Researcher: This site on a phosphoesterase from Eubacteriales mixes exposed leucine and aromatic side chains with many charged ones. How does a small helical binder cover the greasy parts while satisfying the charges beside them?

The target sequence is: MIDAENRKVKKRILIISDSHRHSEYVKVAIDKSGPFDMLIHLGDIEEDPAKIREWAGCPCYFVRGNCDYDNKLQMCHIINLPPHRIFAVHGHRYSIREDTLRLEYAAKEVGCDIALFGHTHVPYIFEAPDIKIVNPGSCALPRQYDRKKTYVVLEQDEAGDVKFTFCNLDRAE

The starting 69-residue minibinder is: QRYEDYTPEQQAELERIQAKDGKNYQKMKRYLVEEKGVDEEALAKRYEERKEKKIARKFEEYLARQAAQ

Modeller: The structures and outcomes here are all predictions, not measurements, and real binding may differ. The binder lays two helices around the target's L101 and Y105, near the acidic E98, D99 and E104. Each round is compared with the reference, the best design so far.

Researcher: What does L32F/E61D do, with a mutation in each helix?

Modeller: Predicted binding is about the same. F32 keeps the leucine's contact with the target's Y105 and adds R102, while D61 loses a marginal touch on V122. There seems to be room for a ring at 32, but the reference stays.

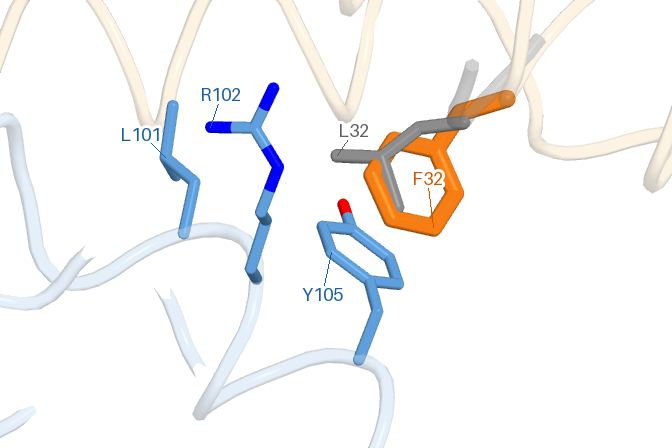
L32F is shown near the target's L101, R102 and Y105, with the old side chain gray, the new one orange and target residues blue. In every panel, a dashed line is a polar contact in that particular model; the text goes by what most predictions agree on, which may be fewer bonds.

Researcher: And Y31W/Y47I, again one in each helix?

Modeller: That design is far less likely to bind, by the model. Y31 lay against the target's R102 and Y47 against L101, and the variant has no reliable placement. Extra bulk at 31 or a lost ring at 47 could be responsible.

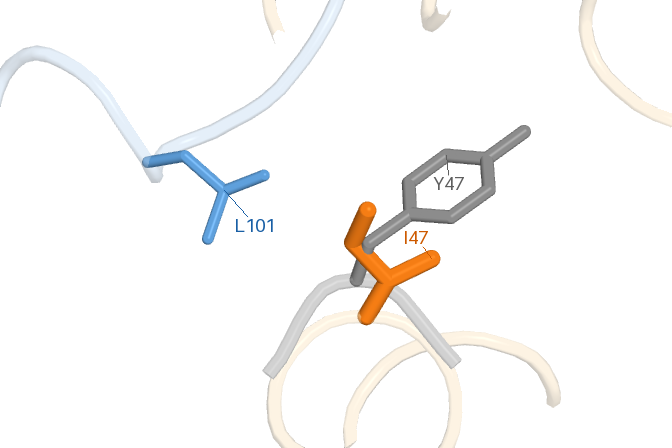
Y47I is shown with the target's L101.

Researcher: What about L43F in the second helix?

Modeller: The prediction hardly moves. Leucine rested on the target's L101 and Y105, whereas phenylalanine only grazes them. The binder's Y25 also leaves L101, but its R50 reaches that residue and its N24 hydrogen-bonds to D99, perhaps compensating.

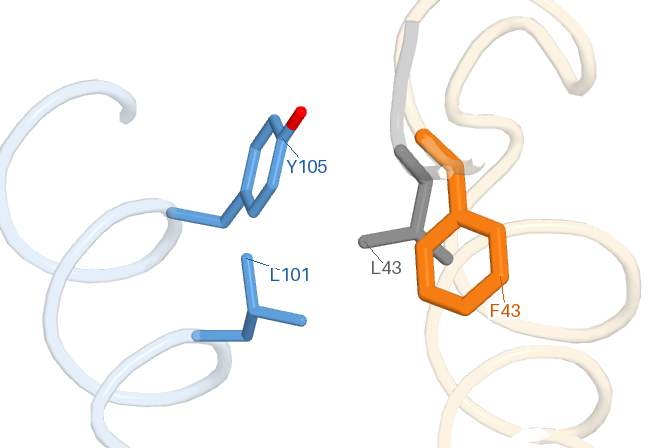
L43F appears beside the target's L101 and Y105.

Researcher: How does Y31F/R50K fare?

Modeller: It is predicted to bind more tightly and becomes the reference. F31, lacking the hydroxyl, still lies against the target's R102. Like the arginine, K50 hydrogen-bonds to T100, forms a salt bridge with E104 and leans on F126. These unchanged contacts don't explain the gain, and neither mutation can be credited alone.

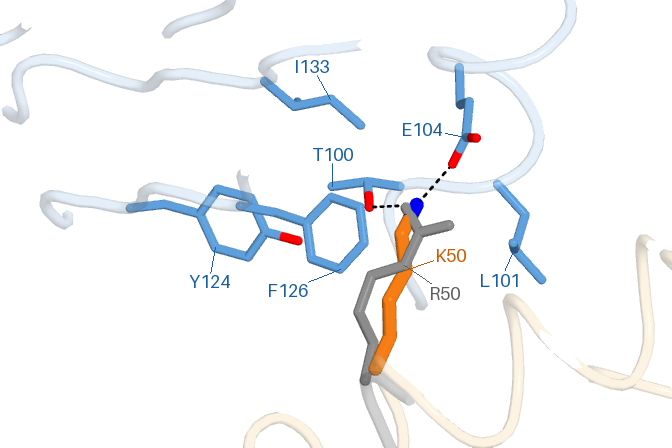
R50K is drawn among the target's T100, L101, E104, Y124, F126 and I133.

Researcher: What happens with R46I in the second helix?

Modeller: Predicted binding is far weaker, with no dependable pose. R46 formed salt bridges with the target's E104 and D130 and lay against F126, though close to the positive K108. Isoleucine is short and uncharged, so it probably leaves those acids without a partner.

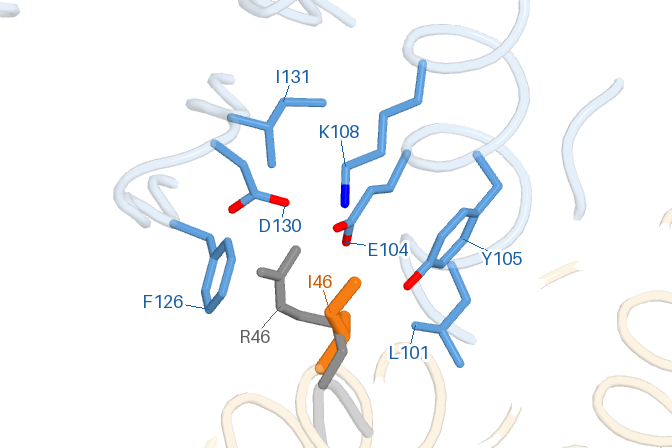
R46I, laid onto the earlier design's pose, is shown with the target's L101, E104, Y105, K108, F126, D130 and I131.

Researcher: And R57M/E61S, further along that helix?

Modeller: By the model, this pair is more likely to bind, so it is carried forward. Neither original residue held a steady contact. M57 now rests against the target's Y124, while S61 stays free. A flexible nonpolar chain suits an aromatic face, though the serine may also contribute.

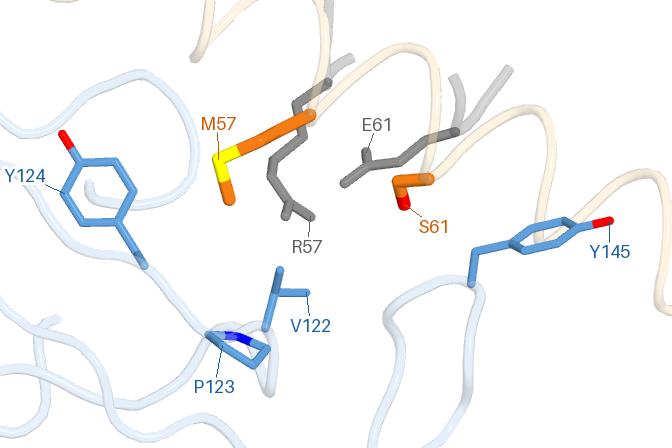
R57M and E61S are shown near the target's V122, P123, Y124 and Y145.

Researcher: What comes of L32Y/L43R, across the two helices?

Modeller: Binding becomes far less likely, by the model. Both leucines covered the target's L101 and Y105, and the variant finds no convincing position. Since phenylalanine was tolerated at each site, added polarity is a more plausible cause than size alone.

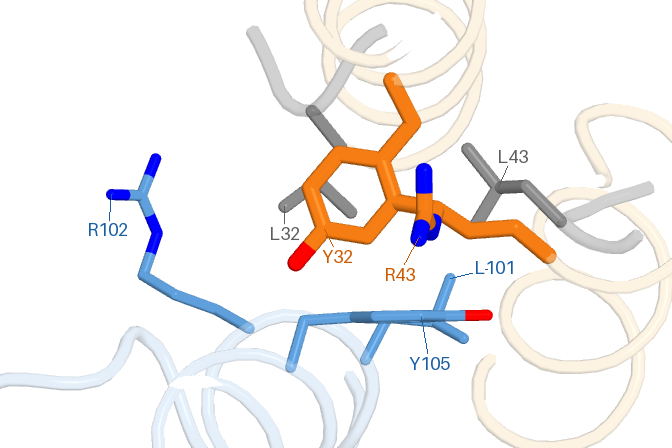
L32Y/L43R is laid onto the earlier design's pose beside the target's L101, R102 and Y105.

Researcher: What about M28A in the first helix?

Modeller: Tighter binding is predicted, making this the new reference. Methionine lay against the target's L101 and R102, while alanine only brushes D99 and R102. The binder's K50 gains contact with L101, but its F31 leaves R102, N24 loses a hydrogen bond to E98, and K54 loses its salt bridge to D99. A smaller residue may let the helices settle differently, though the contacts alone don't account for the improvement.

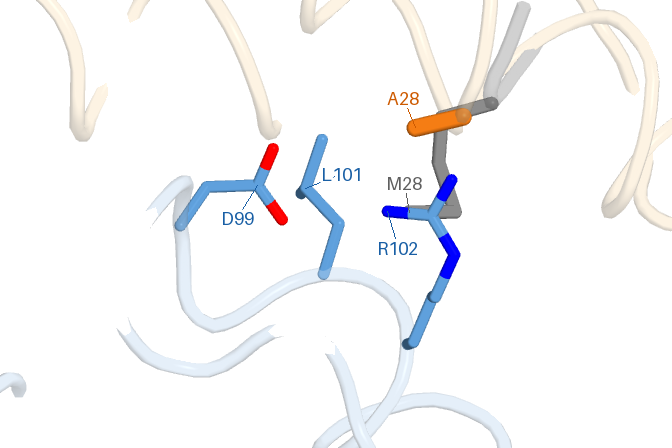
M28A is shown with the target's D99, L101 and R102.

Researcher: And its neighbour, K27R?

Modeller: The model finds it about as likely to bind. Either positive side chain forms a salt bridge with the target's E98. The binder's L32 also picks up R102, without evident benefit, so lysine stays.

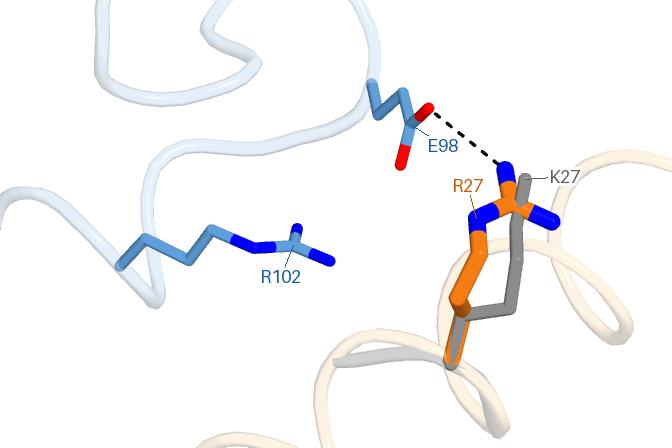
K27R appears with the target's E98 and R102.

Researcher: What if it is paired with a second-helix mutation, as K27R/K54D?

Modeller: Then the design is predicted to bind more weakly. R27 keeps the bridge to the target's E98 and was neutral alone, which points to K54D. Lysine lay against D99, whereas aspartate hydrogen-bonds to T100 and Y124. The binder's K53 gains contact with Y124 and F126, but its A64 leaves Y145. A negative charge near this acidic loop may cost more than the new contacts return.

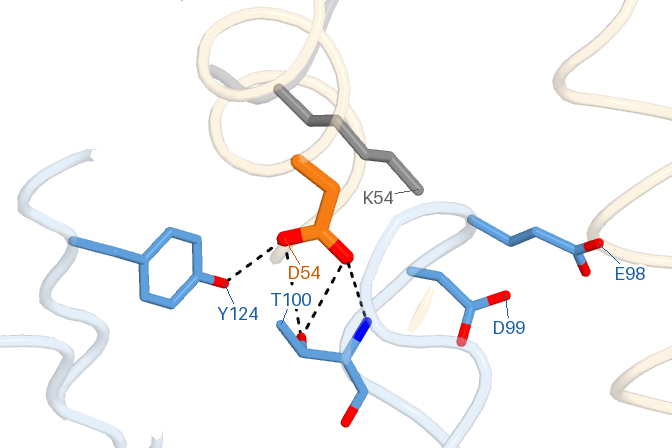
K54D is drawn with the target's E98, D99, T100 and Y124.

Researcher: How about K53A in the second helix?

Modeller: Predicted binding is essentially unchanged. Alanine gives up the lysine's hydrogen bond to the backbone of the target's I125, suggesting that this bond contributes little. The reference stands.

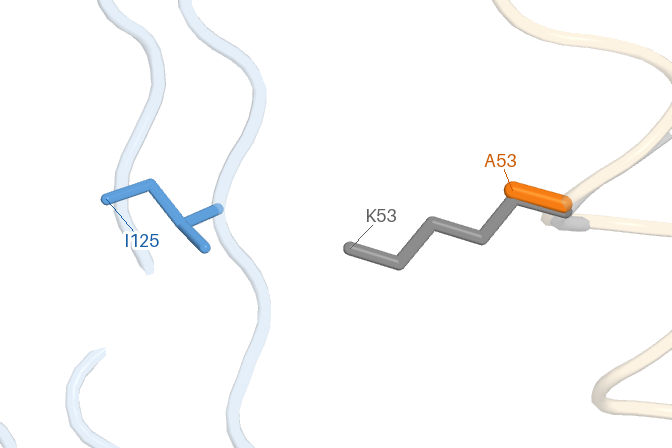
K53A is shown beside the target's I125.

Researcher: What does K27E/L43Q do, with one mutation per helix?

Modeller: It leaves the design far less likely to bind, by the model, and without a trustworthy pose. K27 paired with the target's E98, which glutamate should repel. L43 covered L101 and Y105, which suit a polar amide poorly. Either mutation could be enough.

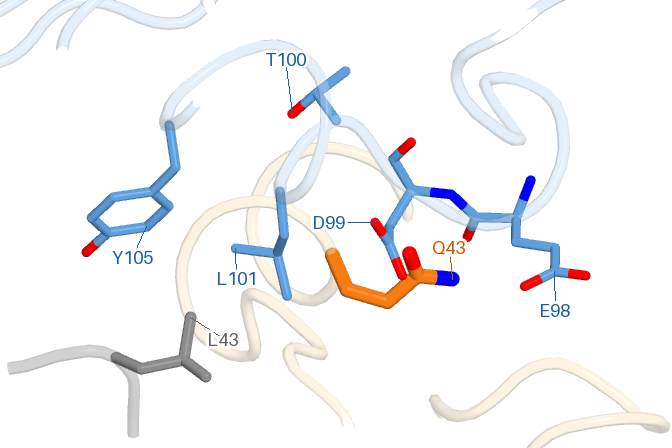
L43Q, laid onto the earlier design's pose, is shown with the target's E98, D99, T100, L101 and Y105.

Researcher: And L43M/K54N, both in the second helix?

Modeller: Their predicted binding matches the reference, which is kept. M43 holds the target's Y105 but loses L101, as does the binder's K50. N54 trades contact with D99 for a hydrogen bond to the E98 backbone. Position 43 seems to accept various nonpolar residues, and 54 a neutral one.

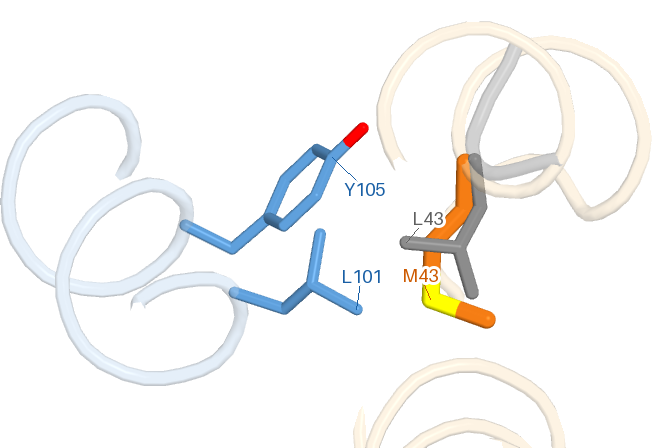
L43M appears with the target's L101 and Y105.

Researcher: What about D21Y in the first helix?

Modeller: The variant is predicted to bind far more weakly and cannot be placed reliably. D21 only skimmed the target's E98, so its contacts don't explain this. A bulky ring might crowd the loop or disturb the binder's own fold.

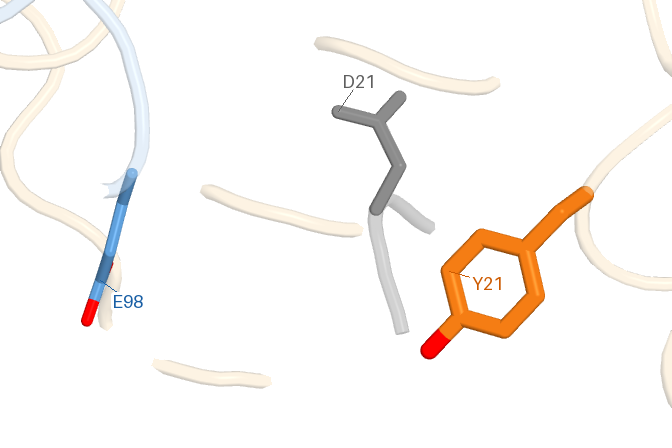
D21Y is laid onto the earlier design's pose near the target's E98.

Researcher: How does V38Y fare, in the loop between the helices?

Modeller: Weaker binding is expected. Both valine and tyrosine touch the target's Y105, so no lost contact explains it. The compact valine may simply fit this turn better.

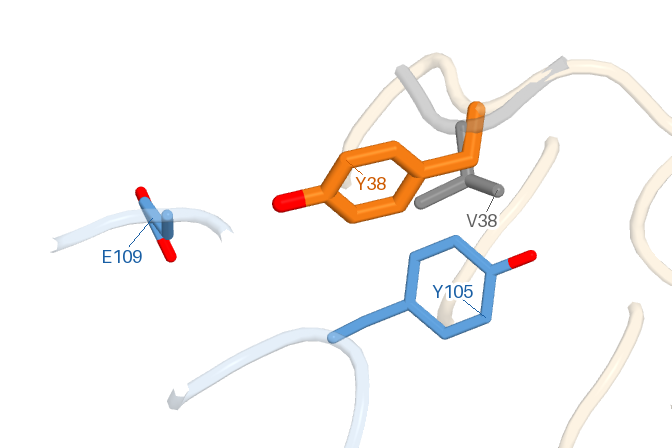
V38Y is shown beside the target's Y105 and E109.

Researcher: And K53R, in the second helix?

Modeller: It is neither more nor less likely to bind, by the model. Arginine loses the hydrogen bond to the backbone of the target's I125, as alanine did, again at no apparent cost. Lysine stays.

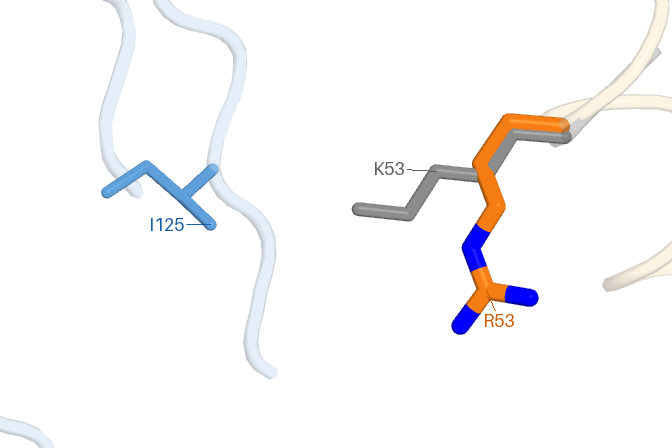
K53R is drawn with the target's I125.

Researcher: Which design comes out best overall?

Modeller: The one carrying M28A/Y31F/R50K/R57M/E61S. It is far more likely to bind than the start, by the model, and its predicted interface is confident.

Its sequence is: QRYEDYTPEQQAELERIQAKDGKNYQKAKRFLVEEKGVDEEALAKRYEEKKEKKIAMKFESYLARQAAQ

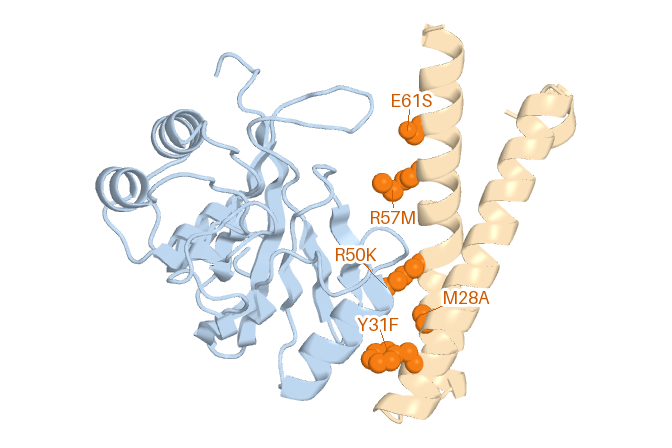
The final complex is shown with the target pale blue, the binder pale orange and the side chains that differ from the start as orange spheres.

Researcher: So what does this target want from a binder?

Modeller: The predictions favor nonpolar cover for the target's L101 and Y105, supplied by the binder's Y25, L32, V38, L43 and Y47. Around that patch they favor positive side chains facing target acids: K27 at E98, K36 at E109, K50 at E104, and R46 at both E104 and D130. R46 has the clearest individual support, while K36 and Y25 were never varied.

They also favor a small residue at 28. F31 with K50, and M57 with S61, help as pairs, although neither F31 nor M57 keeps a steady target contact in the final design. Position 53 is tolerant.

The predictions argue against isoleucine at 46, tyrosine at 21 or 38, and aspartate at 54. Polar residues at 32 or 43, an acid at 27, and Y31W/Y47I also look risky, though that evidence comes only from paired mutations.